User: My target is a DUF3168 domain-containing protein from Pseudomonadota, possibly just one domain of it.

Its sequence is: MTSAALELQKALLARLKADNSLEKLVSGRIYDRVPPKAEFPYVTLGSSNIYDWSTATERGSEHLFTLNIWNRASGRKSVFEIMNVIEQLLMPRQLALNGHRLINLDLQYSQARAEDNRDGYLGMLRYRAVTEEIPA

My starting minibinder, 64 residues long, is: DEERLLAELADVSRYPARVLSELSRETLREIVRALIELKRSGRIGPDPRSIGRALDRLIARARQ

Co-folded model of the target and the binder:
């Protein structure tokens, strides 16, 4: 039995890396851990909050996670394009989770802002996912 | 009415009103009726987590 949080992270990265439209926009730069001096643009997994979401009969988890999209300060339009592609990509709510079932996946909010201290532009997508453990 | 129905779902759910409004009014009404039936029959408890988890399932089924 594998961790719901780990399986969701693996499935998210796999789904993002498999999409040709996103690949063209970020040149495959989709990271769990950002390498030193990473080139823009790139997508990374941000913070996650995971809560017990079990019922009396079924074990489950609620995941609140962020996807971060980075580009240089002049890359505002590119960041919005990448965010739109990711939103469409996740719209079918289909992720392959080993040992778990995805019940819901919904965008909570999005935001974007300049990050002057990095000479960059940041897009953020905050998602809620609900997963259910598949009994053995 | 539809506005009150949306407010009731938003009040007890983890779904933004924007997300709930993407479902048809008929679908939202059916979900509320199903939640009421589940509570009345004792199939779910009255606590917020039980209601929230049932809502998650009903919305997932409505989306196919």
């Amino acid at each position: 039995m594998t961790s719901a949080a780990l399986e969701l992270q693996k499935a998210l990265l796999a789904r993002l890396k498999a999409d040709n439209s996103l690949e063209k926009l970020v040149s495959g730069r989709i990271y769990d851990r950002v390498p030193p001096k990473a080139e823009f643009p790139y997508v990374t997994l941000g913070s996650s909050n995971i809560y017990d979401w079990s019922t009396a009969t079924e074990r489950g988890s609620e995941h609140l996670f962020t996807l971060n999209i980075w580009n240089r300060a002049s890359g505002r339009k590119s960041v919005f394009e990448i965010m739109n592609v990711i939103e469409q990509l996740l719209m079918p709510r289909q992720l392959a989770l080993n040992g778990h079932r995805l019940i819901n996946l919904d965008l909570q909010y999005s935001q974007a802002r300049a990050e002057d201290n990095r000479d960059g532009y940041l897009g953020m997508l905050r998602y809620r996912a609900v997963t259910e453990e598949i009994p053995a | 009415d539809e506005e009150r129905l949306l407010a009731e779902l938003a009040d007890v759910s983890r779904y933004p009103a924007r997300v709930l409004s993407e479902l048809s009014r008929e679908t939202l009404r059916e979900i509320v009726r199903a939640l009421i039936e589940l509570k009345r029959s004792g199939r779910i408890g009255p606590d917020p987590r039980s209601i929230g988890r049932a809502l998650d399932r009903l919305i997932a089924r409505a989306r196919q």

Where do the two meet?

Advisor: Every structure and binding outcome here is computed, not measured. The site lies mostly on the target's strands and adjoining loops, where Trp53 and Ile103 sit among acidic and basic side chains. The binder faces it with helix 4, helix 2 and the loop before helix 2. Each design is compared with the parent sequence, meaning the best one so far.

User: Summarise what D56Y does to binding.

Advisor: Predicted binding is greatly reduced. In the parent sequence, Asp56 on helix 4 hydrogen-bonds to the target's Trp53, forms a salt bridge with its Arg128 and makes a backbone hydrogen bond to its Asn104. With tyrosine, the binder cannot be placed reliably. The lost charge and the bulky ring are both plausible causes.

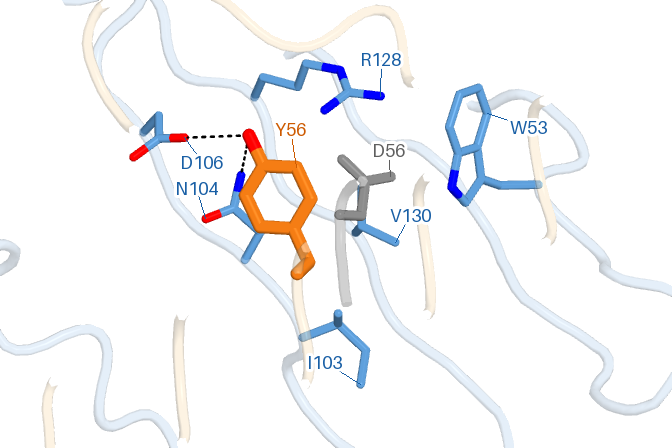
D56Y, with the old side chain in gray, the new one in orange, and target residues including Trp53, Asn104 and Arg128 in blue. Here and below, any dashes link polar atoms that lie close in one sampled model; the discussion ignores those that don't recur across predictions.

User: If I59V goes into the binder, is the complex more or less stable?

Advisor: About equally stable, as modelled, so the parent sequence stays. Ile59 on helix 4 only grazes the target's Asn104, and valine does the same. Removing one carbon probably matters little at so marginal a contact.

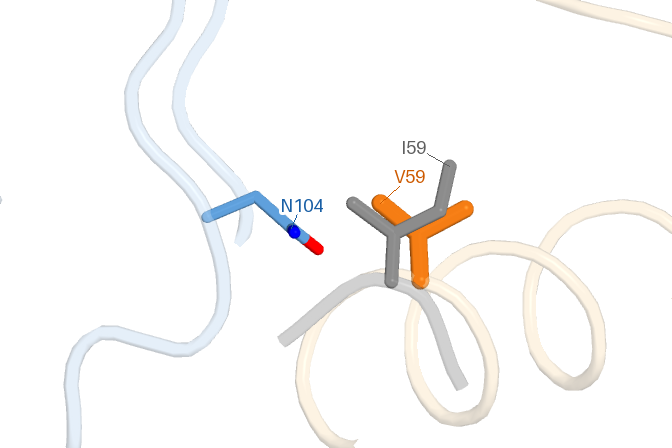
I59V beside the target's Asn104.

User: Would ordering R53Y give me a better binder than I have now?

Advisor: No, an equivalent one is expected, and the swap is not kept. The binder's Arg53, on helix 4, lies against the target's Trp53 and Thr55, hydrogen-bonds to that tryptophan's backbone and forms salt bridges with target Glu58 and Glu132. Tyrosine keeps the packing but trades those polar links for a hydrogen bond to Glu132. This suggests that packing matters more here than charge.

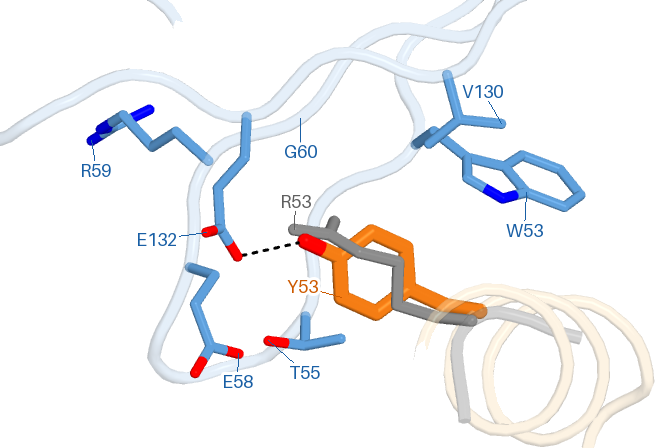
R53Y among the target's Trp53, Thr55, Glu58 and Glu132.

User: How would you describe the impact of D56P?

Advisor: Strongly negative, by prediction. No dependable bound arrangement emerges. Proline cannot reproduce the aspartate's bonds to the target's Trp53 and Arg128, and it may distort helix 4. Since tyrosine also fares badly, the missing carboxylate is a likely common cause.

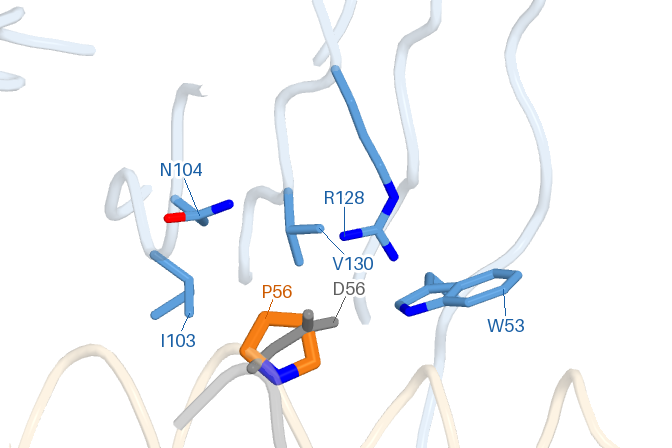
D56P with the target's Trp53, Asn104 and Arg128.

User: True or false: A60S together with R63Y would boost affinity.

Advisor: False; predicted affinity goes down. On the binder's helix 4, Ala60 rests on the target's Ile103, while Arg63 lies along the target's Arg93, despite their like charges, and forms a salt bridge with its Asp106. The new design's placement is uncertain. Serine adds polarity at a hydrophobic contact and tyrosine removes a charge, so either could be responsible.

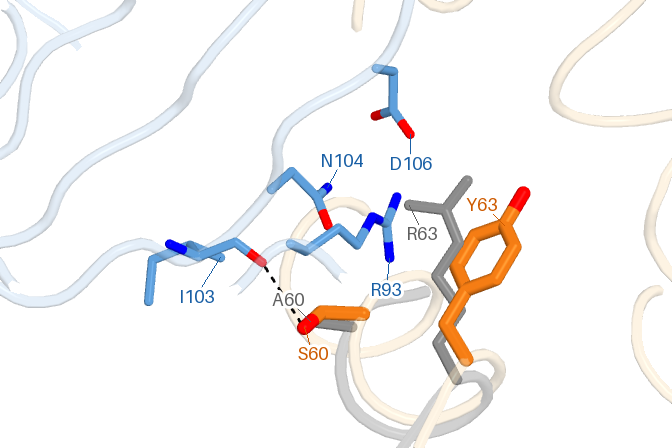
A60S and R63Y near the target's Arg93, Ile103 and Asp106.

User: Classify binding with R49K plus R57K as increased, decreased or unchanged.

Advisor: Increased in the prediction, and this design becomes the parent sequence. Both positions are on helix 4. Lys49 keeps the arginine's salt bridge to the target's Asp52 and its packing against target Trp53, and Lys57 keeps the bridges to target Glu58 and Glu132. Lysine suits these acidic patches, but the unchanged contacts do not explain the gain, and neither swap can be credited alone.

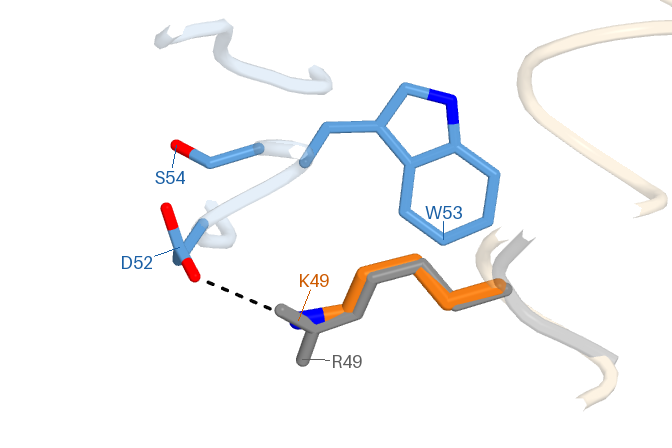
R49K beside the target's Asp52, Trp53 and Ser54.

User: What is the binding consequence of I59S with R63D?

Advisor: Sharply reduced binding is predicted. The binder has no trustworthy position on the target. Serine replaces an isoleucine that only brushes the target's Asn104, while aspartate puts a negative charge where binder Arg63 pairs with the target's Asp106. Repulsion is a plausible cause, though both new residues could also weaken helix 4.

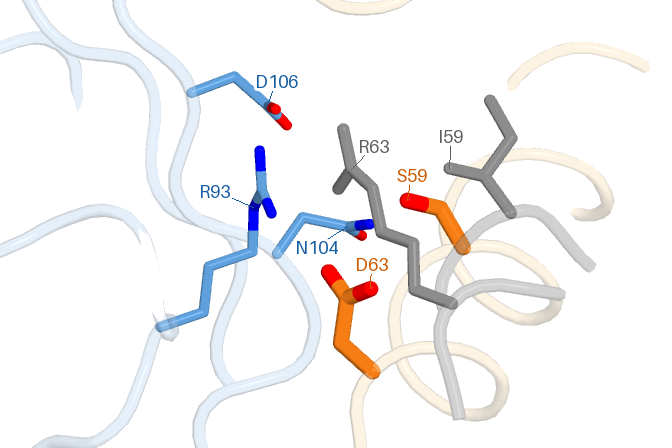
I59S and R63D laid onto the parent sequence's pose, with the target's Arg93, Asn104 and Asp106.

User: With R14D and R63D, would the complex be more or less stable?

Advisor: Far less stable, as computed. Arg14, in the binder's loop, lies against the target's Trp53 and Arg128 and forms a salt bridge with its Glu62. The swaps reverse the charges facing both Glu62 and target Asp106, and no convincing complex results. Both acids may repel the new aspartates, but the effects cannot be separated.

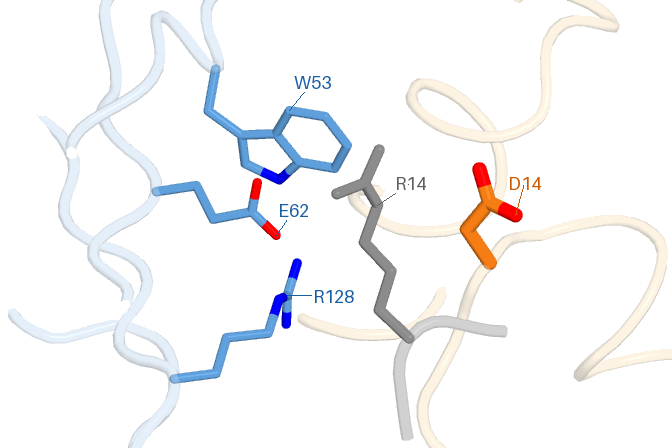
R14D laid onto the parent sequence's pose, with the target's Trp53, Glu62 and Arg128.

User: Now that the lysines are in, would ordering I59V get me a better binder?

Advisor: No, the prediction is again for an equivalent binder, so Ile59 stays. Either side chain just skims the target's Asn104. A hydrogen bond from the binder's Tyr15 to the target's Arg128 disappears, at no evident cost.

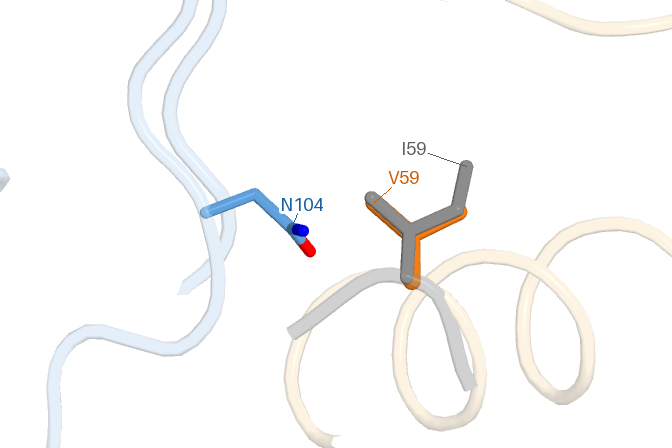
I59V next to the target's Asn104.

User: What impact do R14K and R63V have together?

Advisor: Very negative, most likely, going by the prediction. The binding arrangement is left unresolved. Lysine retains the charge facing the target's Glu62 but lacks arginine's flat guanidinium group for lying against target Trp53. Valine is short and cannot form a salt bridge with target Asp106. Either change might account for the drop.

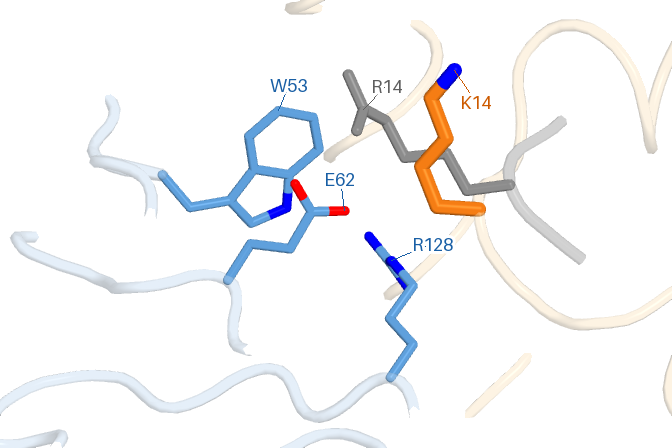
R14K laid onto the parent sequence's pose, near the target's Trp53, Glu62 and Arg128.

User: True or false: P16A would raise the binder's affinity.

Advisor: False; modelled affinity falls. Pro16, in the binder's loop, rests against the target's Gln108, whereas alanine makes no lasting contact. Binder Arg14 also loses its packing with target Trp53 and its bridge to target Glu62. New contacts form from the binder's Tyr15, Arg18 and Asp56 to the target's Arg128, Gln108 and Asn104, respectively, but apparently do not compensate. Proline's rigid ring may hold the loop in a shape that positions Arg14.

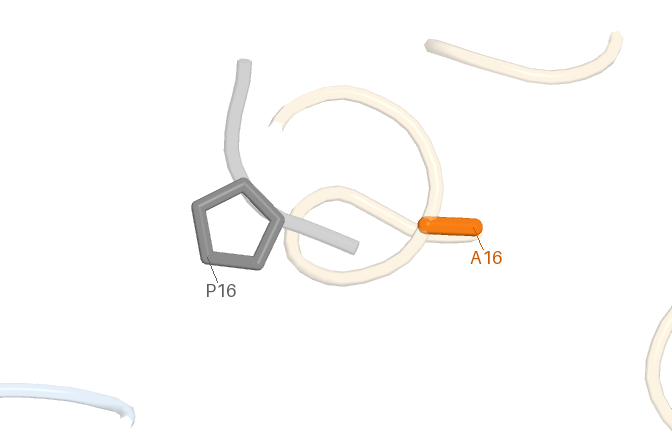
P16A with the old binder laid onto the new pose and no target residue close enough to draw.

User: Is binding increased, decreased or unchanged by K49L?

Advisor: Decreased, according to the prediction. Leucine on helix 4 still touches the target's Trp53, but the lysine's salt bridge to target Asp52 is gone. Arginine and lysine both make that bridge, so this position appears to need positive charge as well as packing.

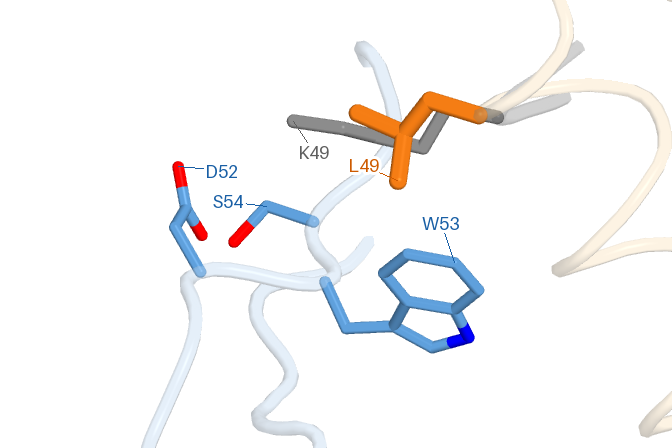
K49L with the target's Asp52, Trp53 and Ser54.

User: Sum up the effect of R63Y on its own.

Advisor: Much weaker predicted binding. Tyrosine cannot replace the arginine's salt bridge to the target's Asp106, and the binder no longer settles into a credible position. This isolates binder Arg63 as important. Its bridge and its packing against target Arg93 seem to outweigh any repulsion between the two arginines.

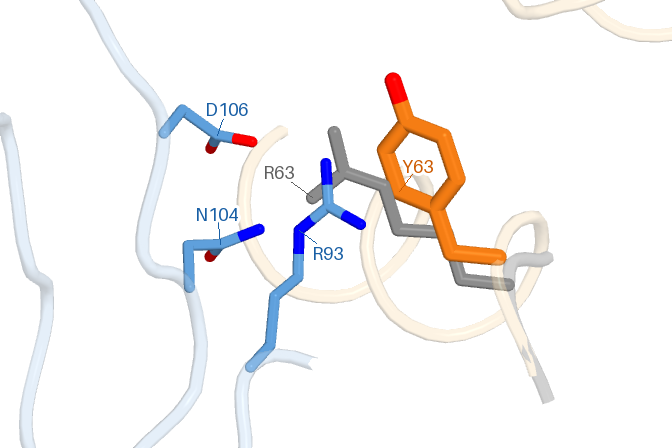
R63Y with the target's Arg93, Asn104 and Asp106.

User: If A60L and R63K go in, does the complex become more or less stable?

Advisor: Much less stable in the prediction. The modelled complex is too uncertain to show new contacts. Leucine may be too large where alanine meets the target's Ile103, or lysine may not match arginine's reach to target Asp106. Keeping a positive charge at binder position 63 is not enough in this pair.

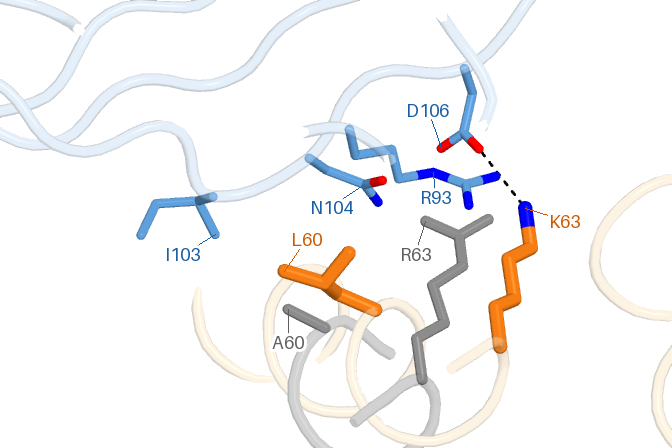
A60L and R63K near the target's Arg93, Ile103 and Asp106.

User: Would I get a better binder by ordering R53I?

Advisor: Yes, a better binder is predicted, and it becomes the parent sequence. Isoleucine on helix 4 keeps the packing against the target's Trp53 and Thr55, while giving up the backbone hydrogen bond and the bridges to target Glu58 and Glu132. Elsewhere, binder Lys49 gains a hydrogen bond to the backbone of target Asp52, and binder Tyr15 loses its bond to target Arg128. A compact hydrophobic side chain may fit here better than arginine or tyrosine, with binder Lys57 already serving both glutamates.

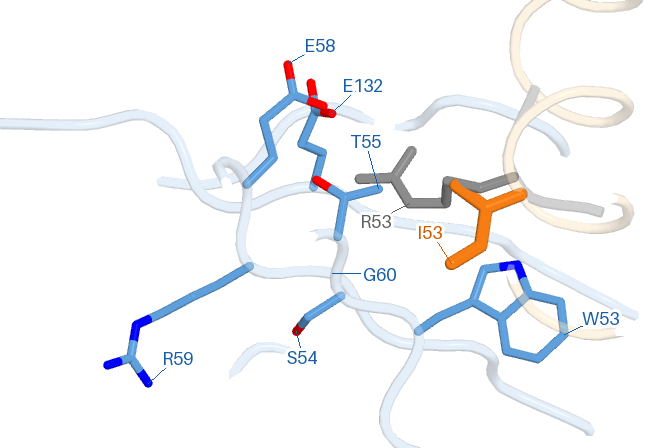
R53I among the target's Trp53, Thr55, Glu58 and Glu132.

User: How would you describe the impact of E8N?

Advisor: Positive, most likely, as computed, so the swap is kept. Position 8 is on the binder's helix 1, where neither glutamate nor asparagine makes a persistent target contact. Elsewhere, binder Arg18 now packs against the target's Leu107, and binder Glu22 comes near the like-charged target Asp106. The contacts do not clearly explain the gain, which may be indirect.

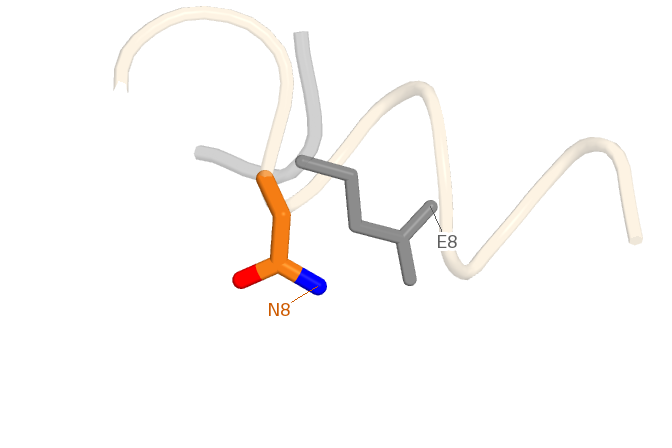
E8N, with no target residue near enough to draw.

User: Which design is best overall?

Advisor: The one carrying E8N, R49K, R53I and R57K. It is predicted to bind far better than the starting design, and its interface is modelled with confidence.

Its sequence is: DEERLLANLADVSRYPARVLSELSRETLREIVRALIELKRSGRIGPDPKSIGIALDKLIARARQ

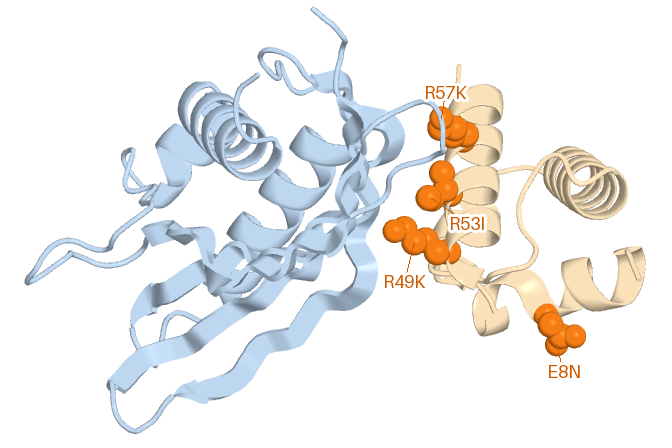
The whole final complex, with the target in pale blue, the binder in pale orange and the side chains that differ from the start as orange spheres.

User: What does this target want from a binder?

Advisor: The predictions favor a helix 4 that matches the target's charges and packs around its Trp53. That means binder Asp56 for target Trp53 and Arg128, binder Arg63 for target Asp106, and lysines at binder positions 49 and 57, favored as a pair, for target Asp52, Glu58 and Glu132. Binder position 53 does best with compact, hydrophobic isoleucine, while position 59 accepts isoleucine or valine. Beyond that helix, they favor proline at position 16 against target Gln108, and asparagine at position 8 for reasons that remain unclear.

They disfavor tyrosine or proline in place of binder Asp56, leucine at 49, alanine at 16, and every tested design that replaces Arg63. The binder's Arg14 and Ala60 change only alongside Arg63, so their separate importance is unknown, but their modelled contacts argue for keeping a long, positive side chain by target Glu62 and a small, nonpolar one against target Ile103.